# Side-chain swaps in a minibinder against ribosomal RNA large subunit methyltransferase H

The target was ribosomal RNA large subunit methyltransferase H from Acidobacteriaceae.

Target sequence: MQFCRSTMEILLATIRPRRSAASEPDAQLLQRYIQRSSRYVPCEQREFSSEAALFAHLDRPARRTTPYLILTDSRGKQMSSEEFASTLGGVQDSGVQQVVMAIGPADGWSPEALRRASLTVAFGRITLPHELAAVVASEQIYRALTIRAGHPYHHGH

Starting binder sequence: GDLELWYYEGVVAAFYEDGDIEIEAFFEENAIMAYVNNELVFAYDKELDDKEIYGEDEAMRILRDFVDEFEDEILEFAEEHGLEIDLDLIR

Here is the predicted structure of the unmutated complex.
Amino acid sequence: MQFCRSTMEILLATIRPRRSAASEPDAQLLQRYIQRSSRYVPCEQREFSSEAALFAHLDRPARRTTPYLILTDSRGKQMSSEEFASTLGGVQDSGVQQVVMAIGPADGWSPEALRRASLTVAFGRITLPHELAAVVASEQIYRALTIRAGHPYHHGH
Amino acid sequence: GDLELWYYEGVVAAFYEDGDIEIEAFFEENAIMAYVNNELVFAYDKELDDKEIYGEDEAMRILRDFVDEFEDEILEFAEEHGLEIDLDLIR
Repeated sequence: MQFCRSTMEILLATIRPRRSAASEPDAQLLQRYIQRSSRYVPCEQREFSSEAALFAHLDRPARRTTPYLILTDSRGKQMSSEEFASTLGGVQDSGVQQVVMAIGPADGWSPEALRRASLTVAFGRITLPHELAAVVASEQIYRALTIRAGHPYHHGH
Repeated sequence: GDLELWYYEGVVAAFYEDGDIEIEAFFEENAIMAYVNNELVFAYDKELDDKEIYGEDEAMRILRDFVDEFEDEILEFAEEHGLEIDLDLIR
């Protein structure tokens, strides 16, 4: 059997805001969900200084893979956890090698970034601080993976 | 090892591999972020004049050696794109 579906990796990308302090508890919680997600697929979080730095990382020529790019933006699609899990599962089943989920910079994404997105999502109509939005994203990634695996996390939390 | 330099809208991105070492460094007018083996090692924010070292002594030594070796190439590439960066901040 081909092993390609189990090789999908996930990058949670955050754009460092102007040096506002991220709370230490938020960083610890984010990393906890990244570590838990790593049990299912390779999963890491990476902070970038800007949108341009993120795209430089994604566009480097040594990479032969085009990521499935998910941007968080208040104008994006609001999804249930089950819908997000189904979407991520479909992306995995299609043989995509990398998913990048990027938490928007304070000033929002450029039109160019939005055009490159495979999916734009919103965490509802409320406004969240960047660091808390990253924690929410990391938890939703983990939740989606547990739904796909049949782990009871989704029903007990 | 092979150095790759990219320019992307105000960012010089340096990518380097040599054996067990992978370096990614992003230089901007007002910021630097550098990674050794996928872990953040060094960050600088010019507006806050805030320099943070996250890596252990060995990781910082690797980063400093990288900068010492490729300084001229990085600075020349940055100048070609009109970007002024200060590599002495890493030293």

All structures and effects described here came from computation, and none was measured experimentally.

## 1. Positions 8 and 28

The first variant swapped Y to W at position 8, in the binder's first strand, and E to T at position 28, in its third. Predicted binding was greatly reduced. In the starting design, binder Y8 lay against the target's helical residues A52, F55 and A56 and hydrogen-bonded to its D59 and R116, while binder E28 hydrogen-bonded to target S49 and S50. The variant could not be placed reliably on the target, so its contacts were unknown and neither swap could be blamed alone. The starting design remained the template, the design on which further swaps were made.

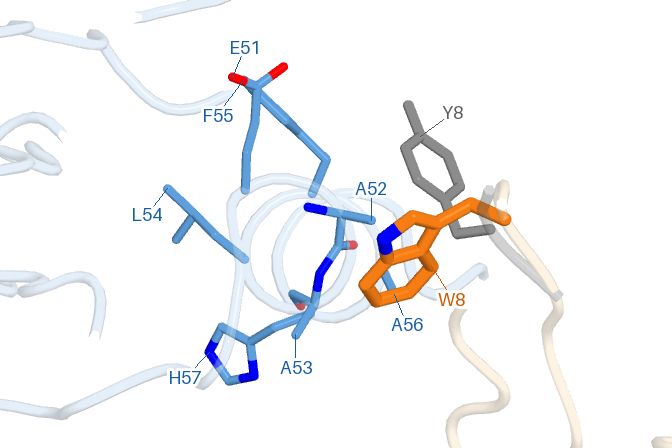
Y to W at position 8, overlaid on the template's pose near target A52, F55 and A56, with the old side chain gray, the new one orange and target residues blue. Each close-up shows one of several predicted models, with close polar atoms joined by dashes; the text follows the consensus of the predictions, so the two can differ.

## 2. Positions 11 and 35

Swapping V to M at position 11, in the second strand, and Y to M at position 35, in the fourth, sent computed binding sharply down. Binder V11 had rested against target A52 and A53, and binder Y35 had lain along target R46 while hydrogen-bonding to the backbone of target E47. No dependable pose emerged for the variant. Methionine may have been too long for the first site, and it lacked the hydroxyl of the second, but these possibilities were not separated. Both swaps were discarded.

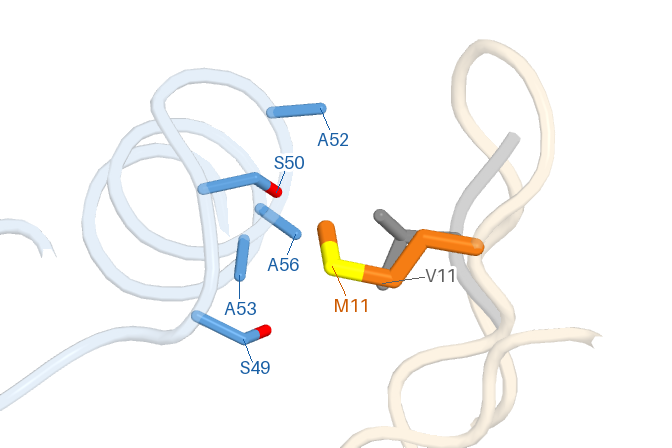
V to M at position 11, overlaid on the template's pose beside target A52, A53 and A56.

## 3. Positions 9 and 50

With E to M at position 9, in a loop, and D to N at position 50, in the sixth strand, predicted binding was essentially unchanged. Either side chain at position 9 only grazed target A52. Binder N50 lost the salt bridge that the aspartate had made with target R19, while a new one appeared between binder E17 and target R60. The lost bridge was therefore probably either minor or compensated. The template stayed as it was.

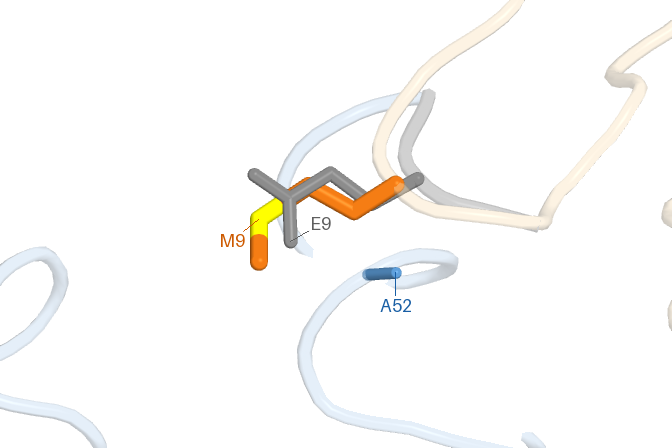
E to M at position 9, shown with target A52.

## 4. Position 35

The single swap of Y to E at position 35 was predicted to diminish binding. Glutamate formed a salt bridge with target R46, replacing the tyrosine's packing against that arginine and its hydrogen bond to the target E47 backbone. Elsewhere, binder E4 paired with target R60 and binder E47 with target R18, while binder E24 lost its bridge to target R60. A ring and a backbone hydrogen bond apparently suited this target strand better than a complementary charge did, and the template kept Y35.

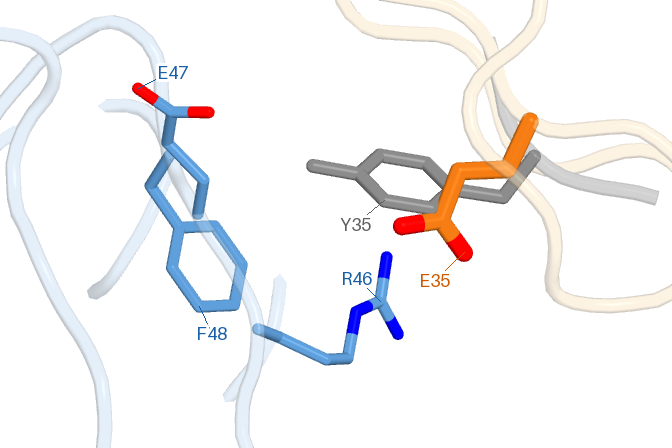
Y to E at position 35, shown with target R46, E47 and F48.

## 5. Position 28

A variant carrying E to Y at position 28 was predicted to bind far worse. The glutamate had hydrogen-bonded to S49 and S50 in a target loop, whereas the tyrosine variant had no trustworthy placement. A bulky ring plausibly could not stand in for a carboxylate, whose oxygens can accept hydrogen bonds from neighbouring serines. The swap was not kept.

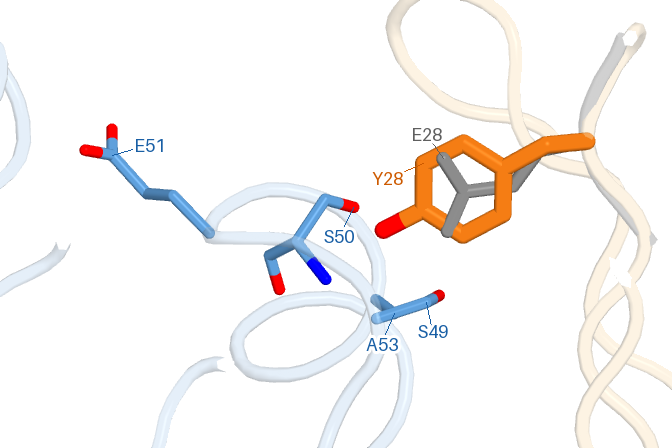
E to Y at position 28, overlaid on the template's pose near target S49 and S50.

## 6. Position 8

Computed binding held about level after Y to L at position 8. Leucine still touched target F55, but gave up the tyrosine's contacts with target A52 and A56 and its hydrogen bonds to target D59 and R116. This suggested that a hydrophobic contact with F55 was enough here, perhaps because exposed hydrogen bonds gain little over bonds to water. The template retained Y8.

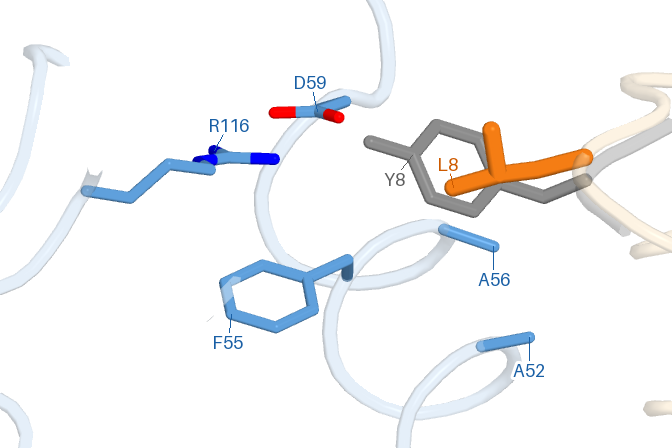
Y to L at position 8, shown with target A52, F55, A56, D59 and R116.

## 7. Positions 44 and 52

The next variant combined Y to E at position 44, in the fifth strand, with E to D at position 52, in the sixth, and predicted binding was reduced. Both original residues had only brushed target R19, and the variant's pose was too uncertain to assign new contacts. Such marginal contacts did not explain the loss. Neither swap was carried forward.

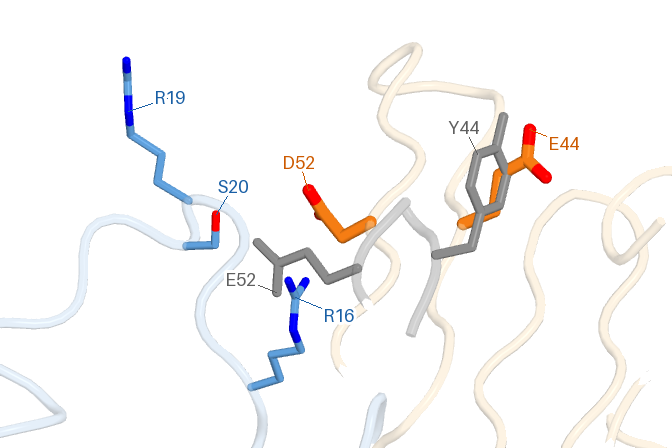
Y to E at position 44 and E to D at position 52, shown with target R16, R19 and S20.

## 8. Position 28

Swapping E to Q at position 28 lowered computed binding. Glutamine preserved the hydrogen bonds to target S49 and S50, and binder E17 gained a salt bridge with target R60, so no missing contact accounted for the result. One possible reason was that a charged carboxylate accepts stronger hydrogen bonds than a neutral amide of similar size. E28 stayed in the template.

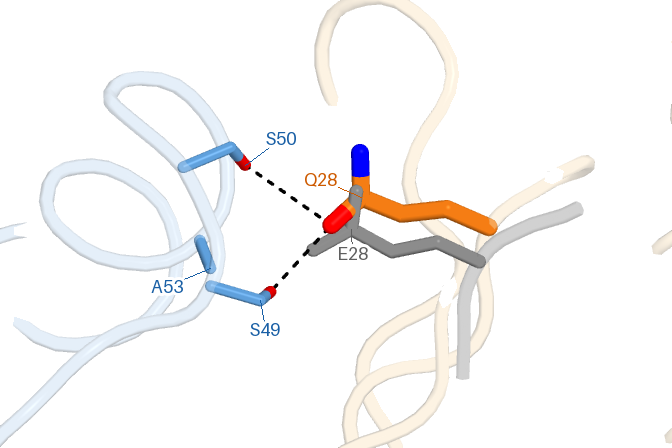
E to Q at position 28, shown with target S49, S50 and A53.

## 9. Positions 6 and 35

Together, W to Q at position 6, in the first strand, and Y to Q at position 35 were predicted to diminish binding. Binder W6 had covered target D59, R60 and P61, where a helix gives way to a loop, but glutamine reached only P61. Binder Q35 hydrogen-bonded to target R46, losing the tyrosine's packing and backbone bond. New contacts from binder F26 to target F48 and from binder N38 to target R46 did not make up the difference. Lost aromatic surface was a likely cause, although each swap's share was unknown, and both were dropped.

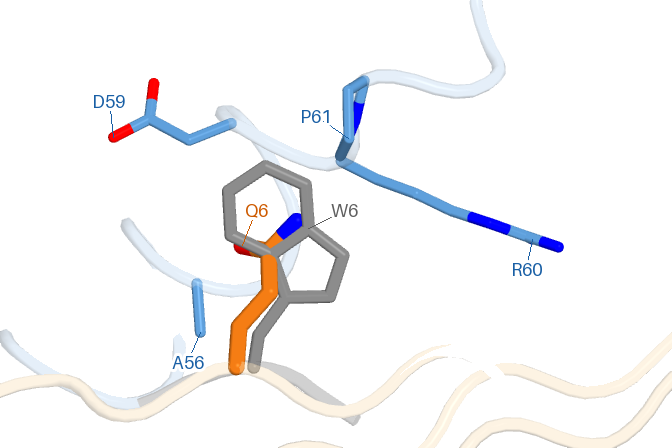
W to Q at position 6, shown with target A56, D59, R60 and P61.

## 10. Position 15

With F to D at position 15, in the second strand, predicted binding was greatly improved. Phenylalanine had leaned on target H57 and R60, whereas aspartate kept contact with R60 and added a salt bridge to it. Binder W6 also gained a hydrogen bond to the target A56 backbone, binder V11 met target A56, and binder F26 met target F48, although binder Y8 lost its bond to target R116. The benefit may have come from the charge pair, from a closer fit of the surrounding strands, or from both. This variant became the template.

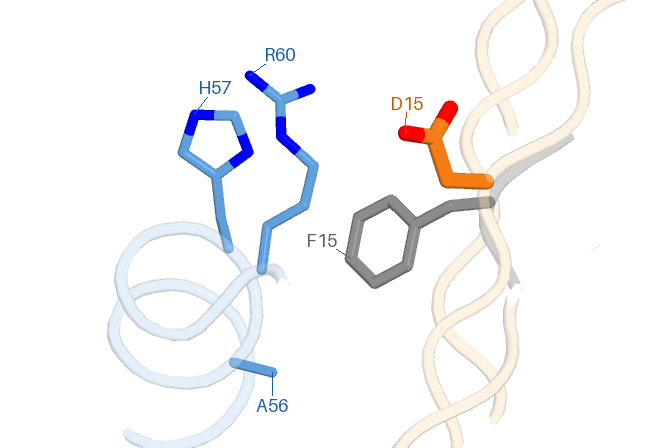
F to D at position 15, shown with target A56, H57 and R60.

## 11. Position 26

On the new template, F to Y at position 26, in the third strand, left predicted binding about the same. Phenylalanine had contacted target F48, A53, A56 and H57. Tyrosine kept A56 and H57 and hydrogen-bonded to the histidine, but no longer touched F48 or A53. The polar gain seemed to offset the hydrophobic loss, and the swap was not adopted.

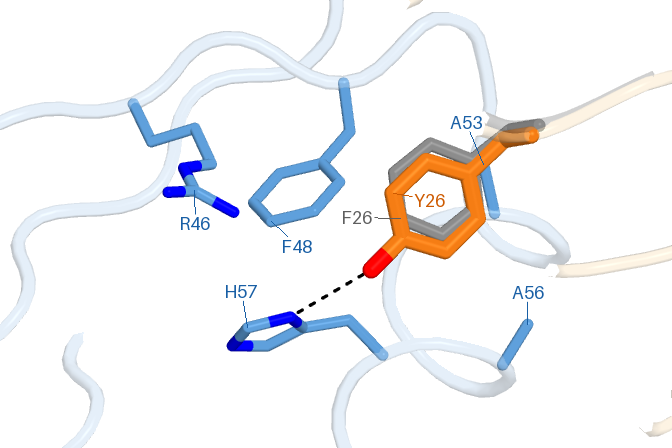
F to Y at position 26, shown with target F48, A53, A56 and H57.

## 12. Positions 15 and 29

Pairing D to Y at position 15 with E to K at position 29, in a loop, was predicted to boost binding. Binder Y15 lay against target R60 without the aspartate's salt bridge. Binder E4 took over that pairing, also resting against R60 and hydrogen-bonding to the target A62 backbone. Position 15 thus did not appear to need a charge of its own. Neither residue at position 29 made a lasting target contact, but a longer-range electrostatic effect remained possible, so neither swap could take sole credit. Both entered the template.

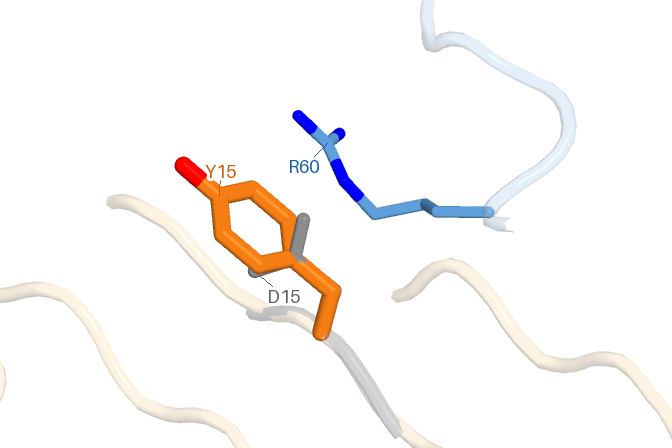
D to Y at position 15, shown with target R60.

## 13. Position 38

Predicted binding was effectively unchanged by N to D at position 38, in a binder loop. Asparagine had made only glancing contact with target E44 and R46, and aspartate placed a negative charge near E44. Any repulsion may have been softened by solvent or by the nearby arginine. The template kept N38.

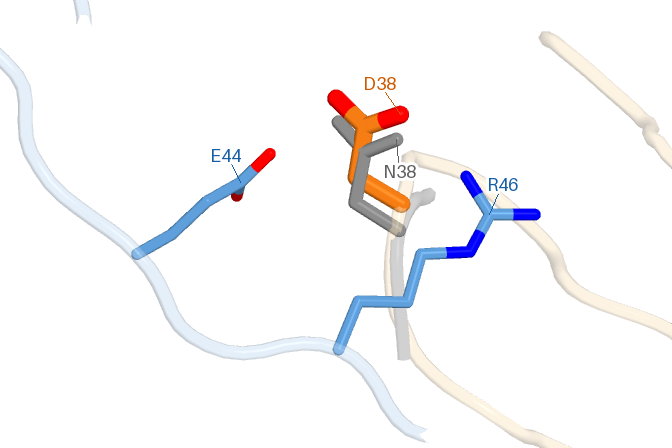
N to D at position 38, shown with target E44 and R46.

## 14. Position 30

Another loop swap, N to D at position 30, made no appreciable difference to computed binding. Neither side chain engaged the target consistently, which fitted the outcome. Binder E4 lost its hydrogen bond to the target A62 backbone, suggesting that this bond was dispensable. The swap was set aside.

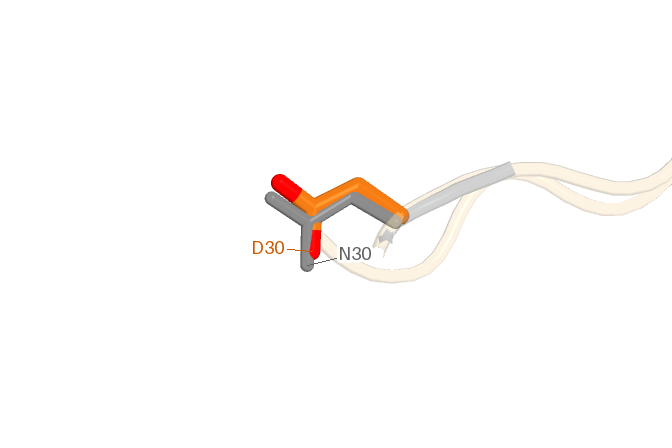
N to D at position 30, with no target residue close enough to be drawn.

## 15. Position 6

After W to Y at position 6, computed binding went steeply down. Tyrosine touched the same target residues as tryptophan, namely A56, R60 and P61, but lost the hydrogen bond to the A56 backbone. The indole probably offered both a broad surface and a well-placed NH donor, a combination that neither tyrosine nor the earlier glutamine reproduced. W6 was retained.

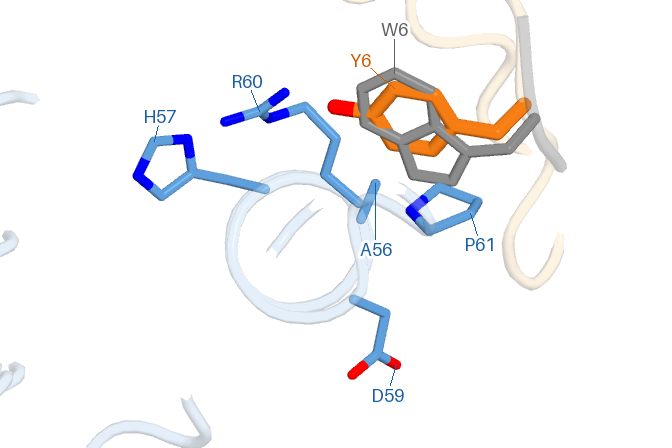
W to Y at position 6, shown with target A56, R60 and P61.

## The final design and the target's preferences

The best design was variant 12, which differed from the start by F to Y at position 15 and E to K at position 29. It was predicted to bind far better than the starting design, and its interface was modelled with confidence.

Final binder sequence: GDLELWYYEGVVAAYYEDGDIEIEAFFEKNAIMAYVNNELVFAYDKELDDKEIYGEDEAMRILRDFVDEFEDEILEFAEEHGLEIDLDLIR

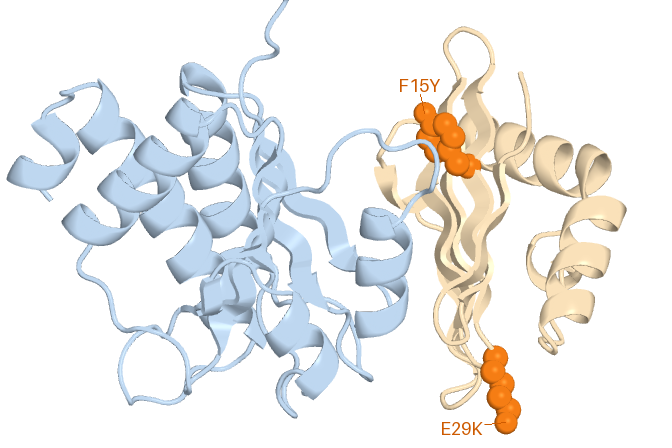
The whole final complex, with the target pale blue, the binder pale orange and the side chains that differ from the start as orange spheres.

The predictions favored binder strands that laid hydrophobic side chains across the target helix around A52 to H57, with polar anchors on either side. The clearest preferences were for tryptophan at binder position 6, against target A56, R60 and P61, for glutamate at 28, against target S49 and S50, and for tyrosine at 35, against target R46 and the E47 backbone. Target R60 was best served by packing together with an acidic partner, supplied either by binder D15 or, in the best design with K29, by binder Y15 and E4.

Binder position 8 accepted tyrosine or leucine against target F55, and position 26 accepted phenylalanine or tyrosine. The final model also showed binder Y8 bonded once more to target R116, packing from binder V11 and M33, binder E24 engaging target R46 and H57, and binder E52 and Y54 engaging target R16, although the separate value of these contacts was not established.

The predictions disfavored shrinking binder W6, neutralizing or enlarging E28, and trading the ring of Y35 for a flexible side chain, even one that formed a salt bridge. Swaps at the peripheral binder positions 9, 30, 38 and 50 brought no predicted gain.